The target was a DUF4365 domain-containing protein from Bacillales, possibly a single domain of a longer chain, and the binder was a 118-residue nanobody.

Target sequence: MQFVTTPGVERLGSRDWNLIITIVTRLYQDNEYFLSFEAKTGNTVVTDGNENHLCTIDKLIFPPYVKVWAIYGDDGNSKYYTFLLPEEY

Starting nanobody: QVQLQESGGGLVQAGGSLRLSCAASGTTSIIEAMGWYRQAPGKERELVAGINTDGLTLYADSVKSRFTISRDNAKNTVYLQMNSLKPEDTAVYYCAAVEEGDNEPKYWGQGTQVTVSS

Here is the predicted structure of the unmutated complex.
């Protein structure tokens, strides 16, 4: 499993990547292939593509008012999640 | 304290390959992740690739499928295999290490120049 960041996500200044990719790896085992990260009152809330709650992280990983997506992909050679801003889709 | 030593940079033609190495020394047991950043002239330093102690890898989208990060745990050394190099990969490449409990890299190498000619 590989993880990929876009320039937009890189510029957000968050560097809790060890925590983020560990959480996404766990959610992959639960067959969660679209993840939305959003800051809420000092925490980071993770939802699926239908706004269902998946988990809450006791840390601000991304800035407030920013939504970051993690989307599963498979290009035939590798399986990966790409972290991107919705406007980068 | 941790010290990082890069090697493997140089000049290569477009389409070529290079392999960077970064050896960590000192109090290496506190390192949670290691990786590579790069900085081209006039640009901000950007993440290229990272690897943590669980073996999970992270890549910038611009290098995915062309670059491969790997680690030799016994040697506290990370490698960056760079294939299909492009002129836009030209930059100083810095090895970085993240200390346990930190959000961002704390230790940096001196950098190694990679130049890709067309």
């Amino acid at each position: 499993m590989q993880f990929v960041t876009t320039p937009g996500v890189e510029r957000l200044g968050s560097r809790d990547w060890n925590l983020i990719i560990t959480i996404v790896t766990r959610l992959y085992q639960d067959n969660e292939y679209f993840l939305s990260f959003e800051a809420k009152t000092g925490n980071t809330v993770v939802t699926d593509g239908n706004e269902n709650h998946l988990c809450t992280i006791d840390k601000l990983i991304f800035p407030p008012y920013v939504k970051v997506w993690a989307i599963y992909g498979d290009d035939g050679n590798s399986k990966y999640y790409t972290f991107l801003l919705p406007e980068e889709y | 304290q941790v010290q990082l030593q890069e090697s493997g940079g140089g000049l290569v033609q477009a389409g070529g390959s290079l392999r960077l190495s970064c050896a960590a020394s000192g109090t290496t047991s506190i390192i949670e992740a290691m990786g590579w950043y790069r900085q081209a002239p006039g640009k901000e330093r950007e993440l290229v690739a990272g690897i943590n102690t669980d073996g999970l890898t992270l890549y910038a989208d611009s290098v995915k499928s062309r670059f491969t990060i790997s680690r030799d745990n016994a040697k506290n050394t990370v490698y960056l295999q760079m294939n299909s190099l492009k002129p836009e990969d030209t930059a100083v490449y810095y090895c970085a290490a993240v200390e346990e409990g930190d959000n961002e890299p704390k230790y940096w190498g001196q950098g190694t120049q990679v130049t890709v000619s067309s």

The site combined the target's N-terminal strand (Gln2 to Thr5), a helix bearing Trp17, Asn18 and Ile21, and loop residues including Arg15, Asp16 and Lys59. Numbering runs sequentially along each chain rather than by an antibody scheme. All structures and binding effects were computed, not measured. Each trial was compared with the baseline, the best design up to that point.

## Trial 1: A33G and Y59F

Ala33 in the binder's CDR1 grazed target Asn18, while Tyr59 in CDR2 lay against target Gln2 and formed backbone hydrogen bonds with Phe3 and Thr5. The pair scored below the baseline. Phe59 kept those contacts, but Gly33 had no lasting partner. Added flexibility or the missing hydroxyl may have been responsible.

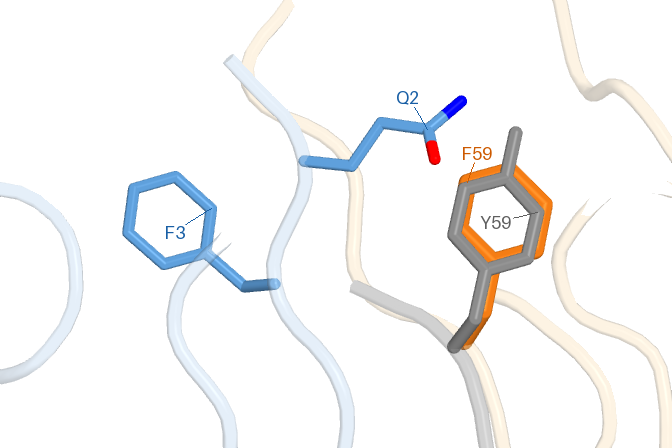
Y59F beside target Gln2 and Phe3, with the old side chain gray, the new one orange and target residues blue. Throughout, dashed lines are the polar contacts of just the one model drawn; a bond that most other predictions lack is treated as absent in the text.

## Trial 2: G101D and N103D

In CDR3, Gly101 had no stable target contact and Asn103 rested against target Asp16. These mutations were predicted to strengthen binding and were carried forward. Asp101 remained without a partner, while Asp103 reached target Leu19 and formed a salt bridge with Lys59. That bridge plausibly outweighed both repulsion from Asp16 and the loss of another bridge, from binder Lys64 to target Asp75.

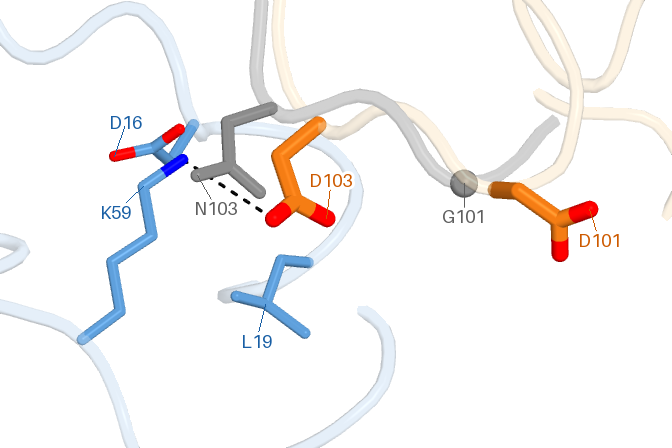
N103D and G101D with target Asp16, Leu19 and Lys59, the old binder overlaid on the new pose.

## Trial 3: A33E and I51P

Binder Ala33 now sat against target Trp17 and Asn18, and Ile51 in CDR2 brushed Trp17. The variant scored far below the baseline and could not be placed reliably on the target. Glutamate may have brought an unpaired charge beside the tryptophan, or proline may have distorted the strand leading into CDR2.

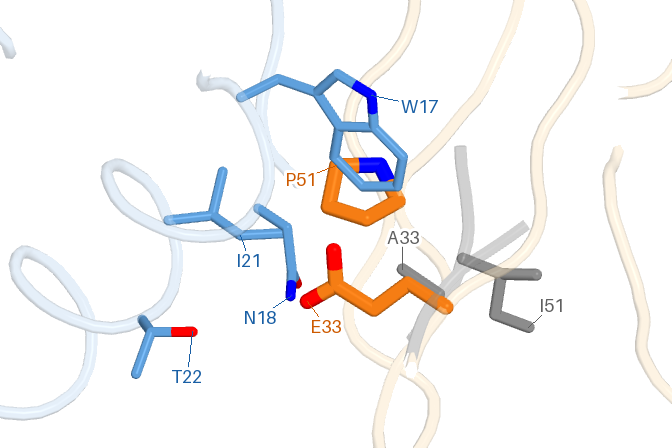
A33E and I51P overlaid on the earlier pose, near target Trp17, Asn18, Ile21 and Thr22.

## Trial 4: E32Y and P105W

Binder Glu32 only skimmed target Asn18, as Pro105 did Arg15. Replacing both was expected to hurt badly, and no trustworthy complex emerged. Such light contacts explained little, though either aromatic ring could have crowded the interface.

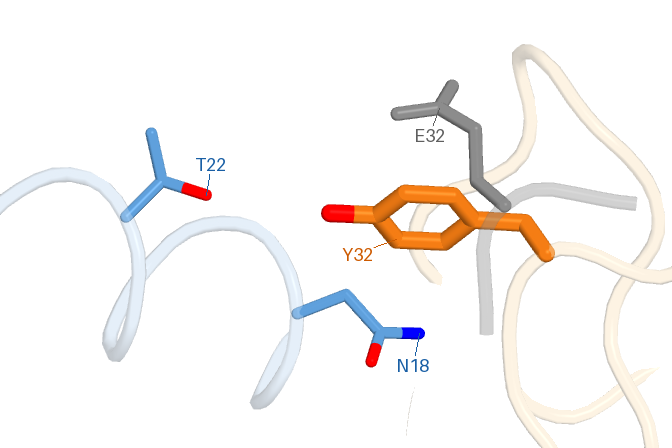
E32Y near target Asn18 and Thr22.

## Trial 5: T57P

Thr57 in CDR2 shared a backbone hydrogen bond with target Phe3. Proline was predicted to strengthen binding greatly and entered the baseline. Pro57 kept the bond and leaned on target Gln2, while binder Leu58 gained contact with Val4, although Ala33 drew away from the helix. Proline can still accept a hydrogen bond through its carbonyl, and its ring probably held CDR2 in shape for pairing with the target strand.

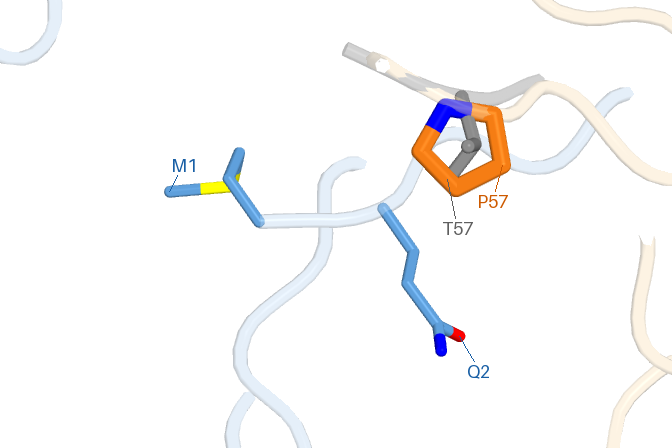
T57P beside target Met1 and Gln2.

## Trial 6: E32D and V98T

Binder Glu32 lay against target Asn18 and near the negatively charged Asp16; Val98 in CDR3 had no regular partner. This combination scored below the baseline. Asp32 hydrogen-bonded to Asn18, Thr98 stayed off the target, and binder Asp101 came near Asp16. Reduced packing by the shorter acid may have cost more than the new bond supplied.

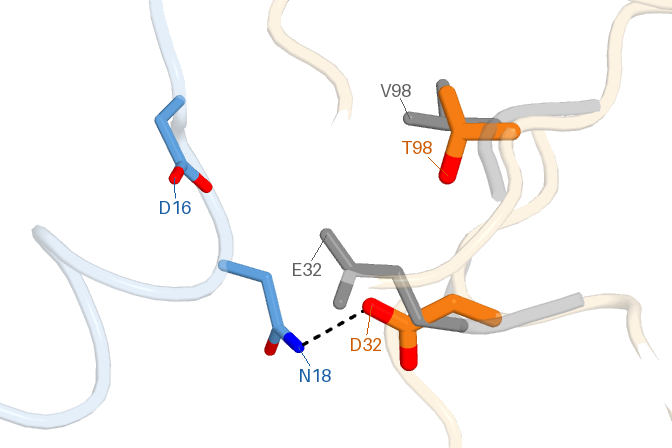
E32D and V98T with target Asp16 and Asn18.

## Trial 7: D103Y

Binder Asp103 touched target Arg15 and Asp16 and was salt-bridged to Lys59. With tyrosine there, binding was predicted to weaken sharply, and the binder's placement became uncertain. The neutral ring could not replace the bridge and may have been too large.

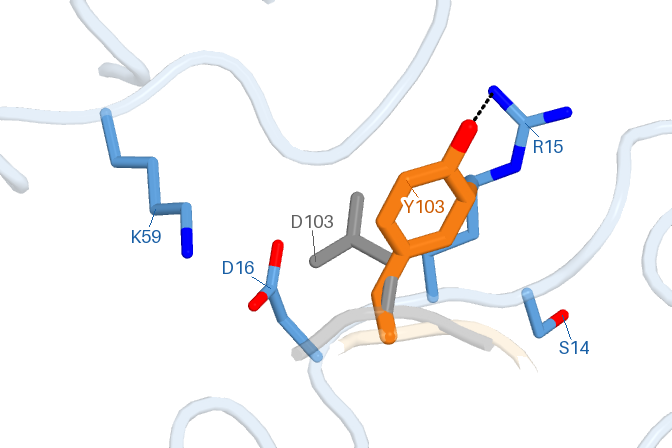
D103Y among target Ser14, Arg15, Asp16 and Lys59.

## Trial 8: V98T and D103G

These mutations replaced binder Val98, which stood clear of the target, and Asp103, the partner of target Lys59. The result scored far below the baseline. Thr98 made no lasting contact, Gly103 merely brushed Arg15 and Asp16, and binder Glu32 left Asn18. Since glycine adds no bulk, the missing carboxylate was a likely cause.

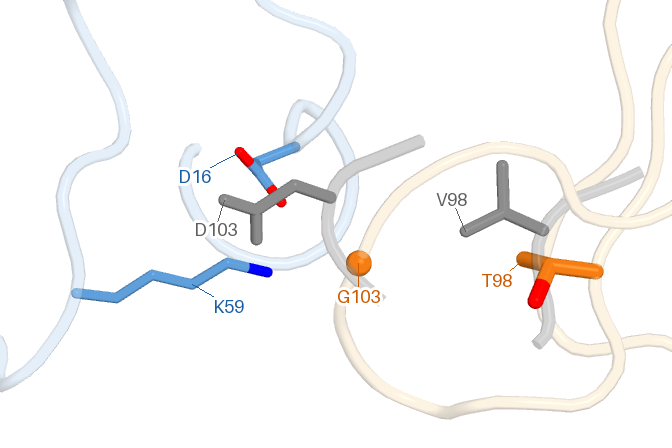
D103G and V98T with target Asp16 and Lys59, the old binder overlaid on the new pose.

## Trial 9: V98T

Binder Val98, still without a target partner, was now mutated alone. The variant scored about level with the baseline and was not kept. Thr98 also stayed off the target, though nearby contacts shifted. This pointed to E32D and D103G as the likelier causes of the losses in trials 6 and 8.

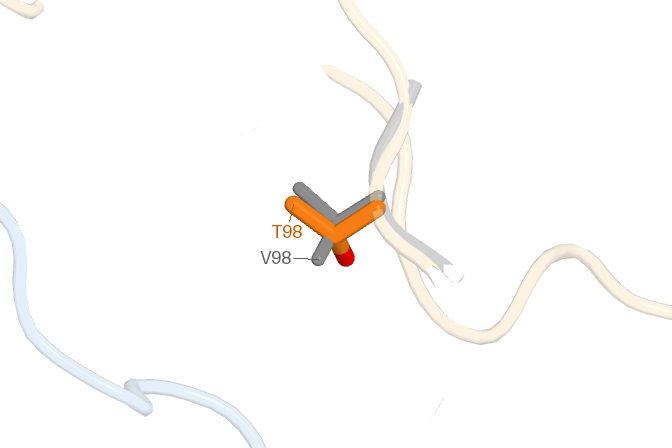
V98T, with no target residue close enough to be drawn.

## Trial 10: P57A and L58I

Binder Pro57 met target Gln2 and Phe3, while Leu58 nestled among Phe3, Val4, Thr5 and Trp17. The two mutations were expected to hurt considerably. Ala57 kept the backbone bond to Phe3 but lost Gln2, and Ile58 lost Val4. Both a looser backbone and isoleucine's different branching could have contributed.

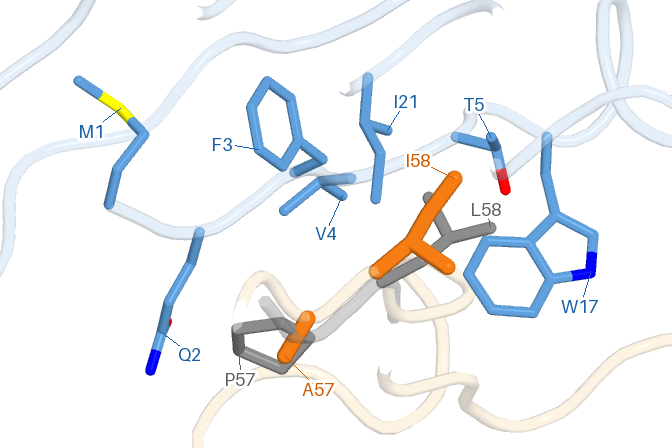
L58I and P57A with target Met1 through Thr5, Trp17 and Ile21.

## Trial 11: L58T and D103Y

Binder Leu58 spanned the target's strand and Trp17, and Asp103 paired with target Lys59. The variant fell far below the baseline in score, with no dependable binding geometry. D103Y had done the same alone, so the effect of the smaller, polar Thr58 could not be judged.

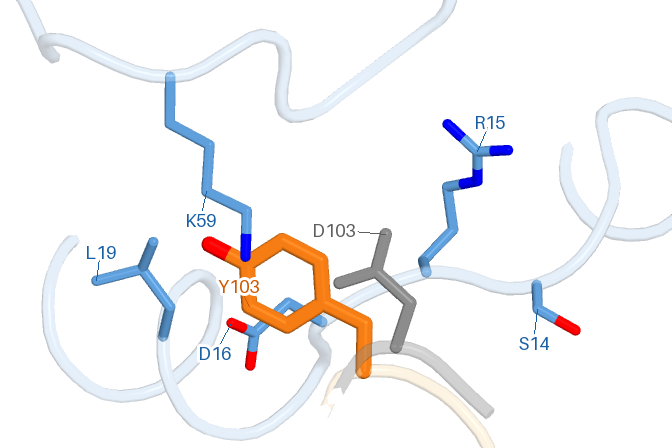
D103Y overlaid on the earlier pose, near target Ser14, Arg15, Asp16, Leu19 and Lys59.

## Trial 12: L58R

Binder Leu58 occupied the largely nonpolar space by target Phe3, Val4 and Trp17. Arginine was predicted to weaken binding severely and left the pose unresolved. Its long, charged side chain probably suited neither the size nor the chemistry of that space.

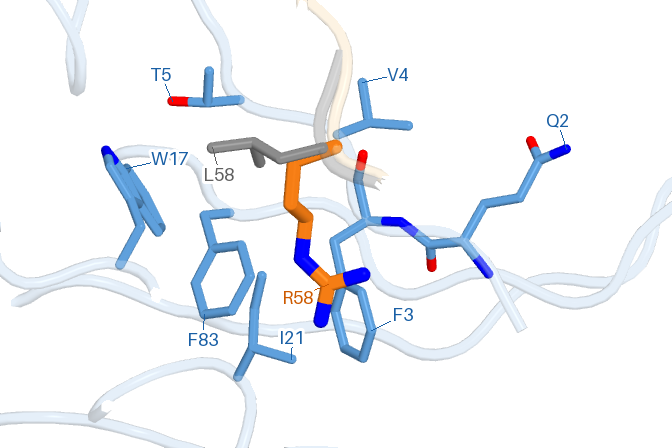
L58R overlaid on the earlier pose, near target Gln2 through Thr5, Trp17, Ile21 and Phe83.

## Trial 13: L58F

Binder Leu58, lying against target Phe3 and Trp17, was exchanged for an aromatic residue. Phenylalanine scored far below the baseline and gave no convincing complex. Hydrophobicity alone was apparently insufficient, and the rigid ring may not have fitted.

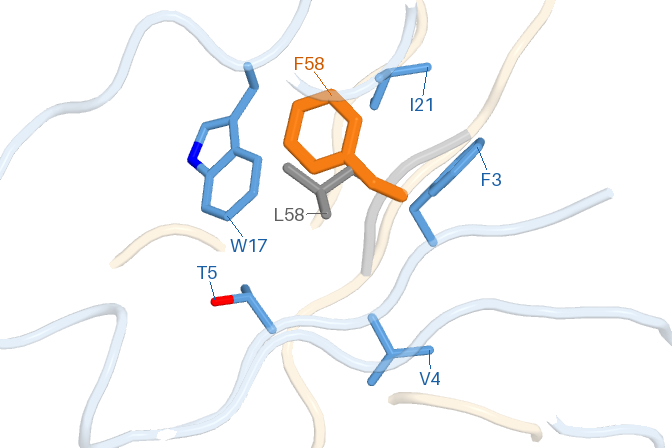
L58F overlaid on the earlier pose, near target Phe3, Val4, Thr5, Trp17 and Ile21.

## Trial 14: E32D and A33M

Binder Glu32 touched target Asn18 near Asp16, while Ala33 no longer reached the target consistently. Together the mutations were expected to help, and both joined the baseline. Asp32 touched and hydrogen-bonded to Asn18, Met33 settled against Trp17 and Asn18, and binder Asp101 gained a backbone hydrogen bond to target Lys59. Given trial 6, methionine's longer nonpolar reach was the likelier benefit, though it was never tested alone.

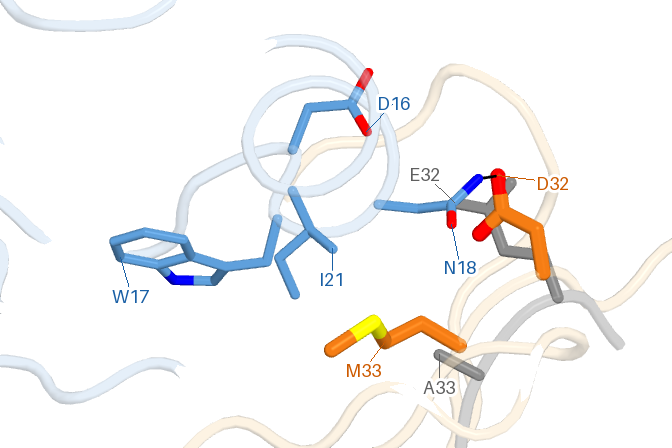
E32D and A33M with target Asp16, Trp17, Asn18 and Ile21.

## Trial 15: L58Y and Y59R

Binder Leu58 rested between the target's strand and Trp17, while Tyr59 touched Gln2 and paired through its backbone with Phe3 and Thr5. A large loss of binding was predicted, and the arrangement of the complex was unclear. Tyr58 may have shared phenylalanine's poor fit, but a cost from Arg59 could not be excluded.

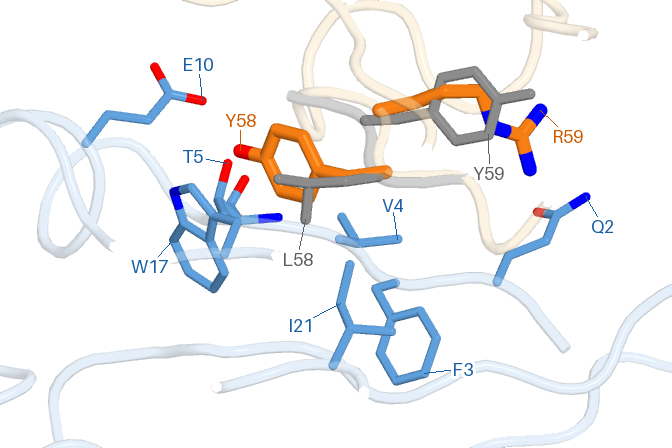
L58Y and Y59R overlaid on the earlier pose, near target Gln2 through Thr5, Glu10, Trp17 and Ile21.

## Trial 16: L58R and Y59S

The mutated binder residues were again Leu58, against target Phe3 and Trp17, and Tyr59, along the target strand. This variant scored far below the baseline and lacked a credible pose. Arg58 alone had been similarly damaging, so little could be learned about Ser59.

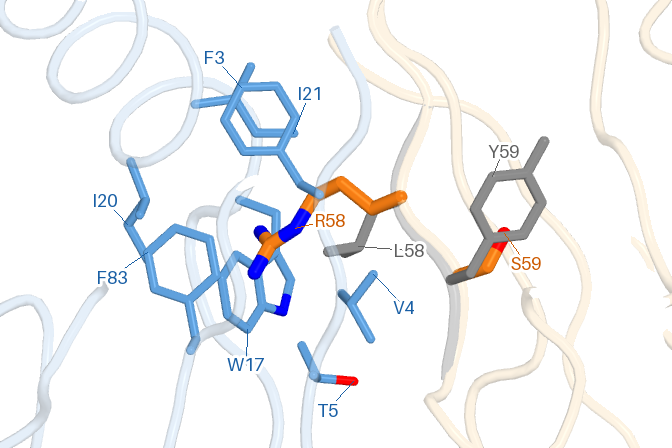
L58R and Y59S overlaid on the earlier pose, near target Phe3, Val4, Thr5, Trp17, Ile20, Ile21 and Phe83.

## Final design

The best design came from trial 14 and carried E32D, A33M, T57P, G101D and N103D. It scored far above the starting nanobody, with a confidently predicted interface.

Final sequence: QVQLQESGGGLVQAGGSLRLSCAASGTTSIIDMMGWYRQAPGKERELVAGINTDGLPLYADSVKSRFTISRDNAKNTVYLQMNSLKPEDTAVYYCAAVEEDDDEPKYWGQGTQVTVSS

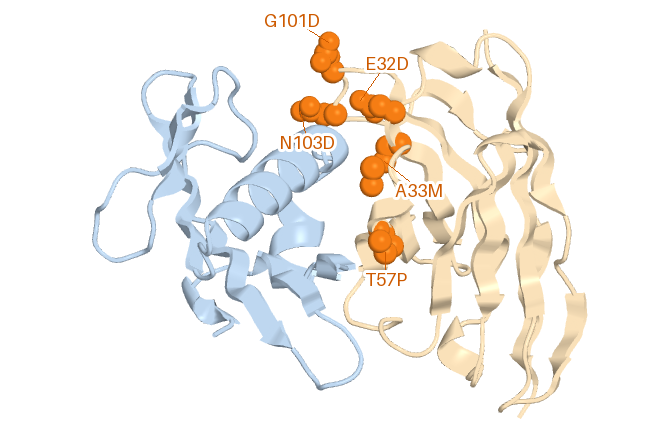
The final complex, with the target pale blue, the binder pale orange and side chains that differ from the start as orange spheres.

The predictions favored backbone pairing of binder Pro57, Tyr59 and Asp61 with target Phe3 and Thr5, with proline at 57 and leucine at 58 to fit against Trp17. They also favored a carboxylate at binder position 103 for target Lys59, even beside Asp16, and the pairing of Asp32 with a flexible, nonpolar Met33 against Asn18 and Trp17. Binder Lys64 supplied a further salt bridge to target Asp75 but was never varied.

The clearest things to avoid were arginine or phenylalanine at binder position 58 and tyrosine or glycine at 103. Glycine or glutamate at 33, tyrosine at 32, proline at 51, tryptophan at 105 and replacements of Tyr59 appeared only in lower-scoring pairs, so their individual costs remained uncertain.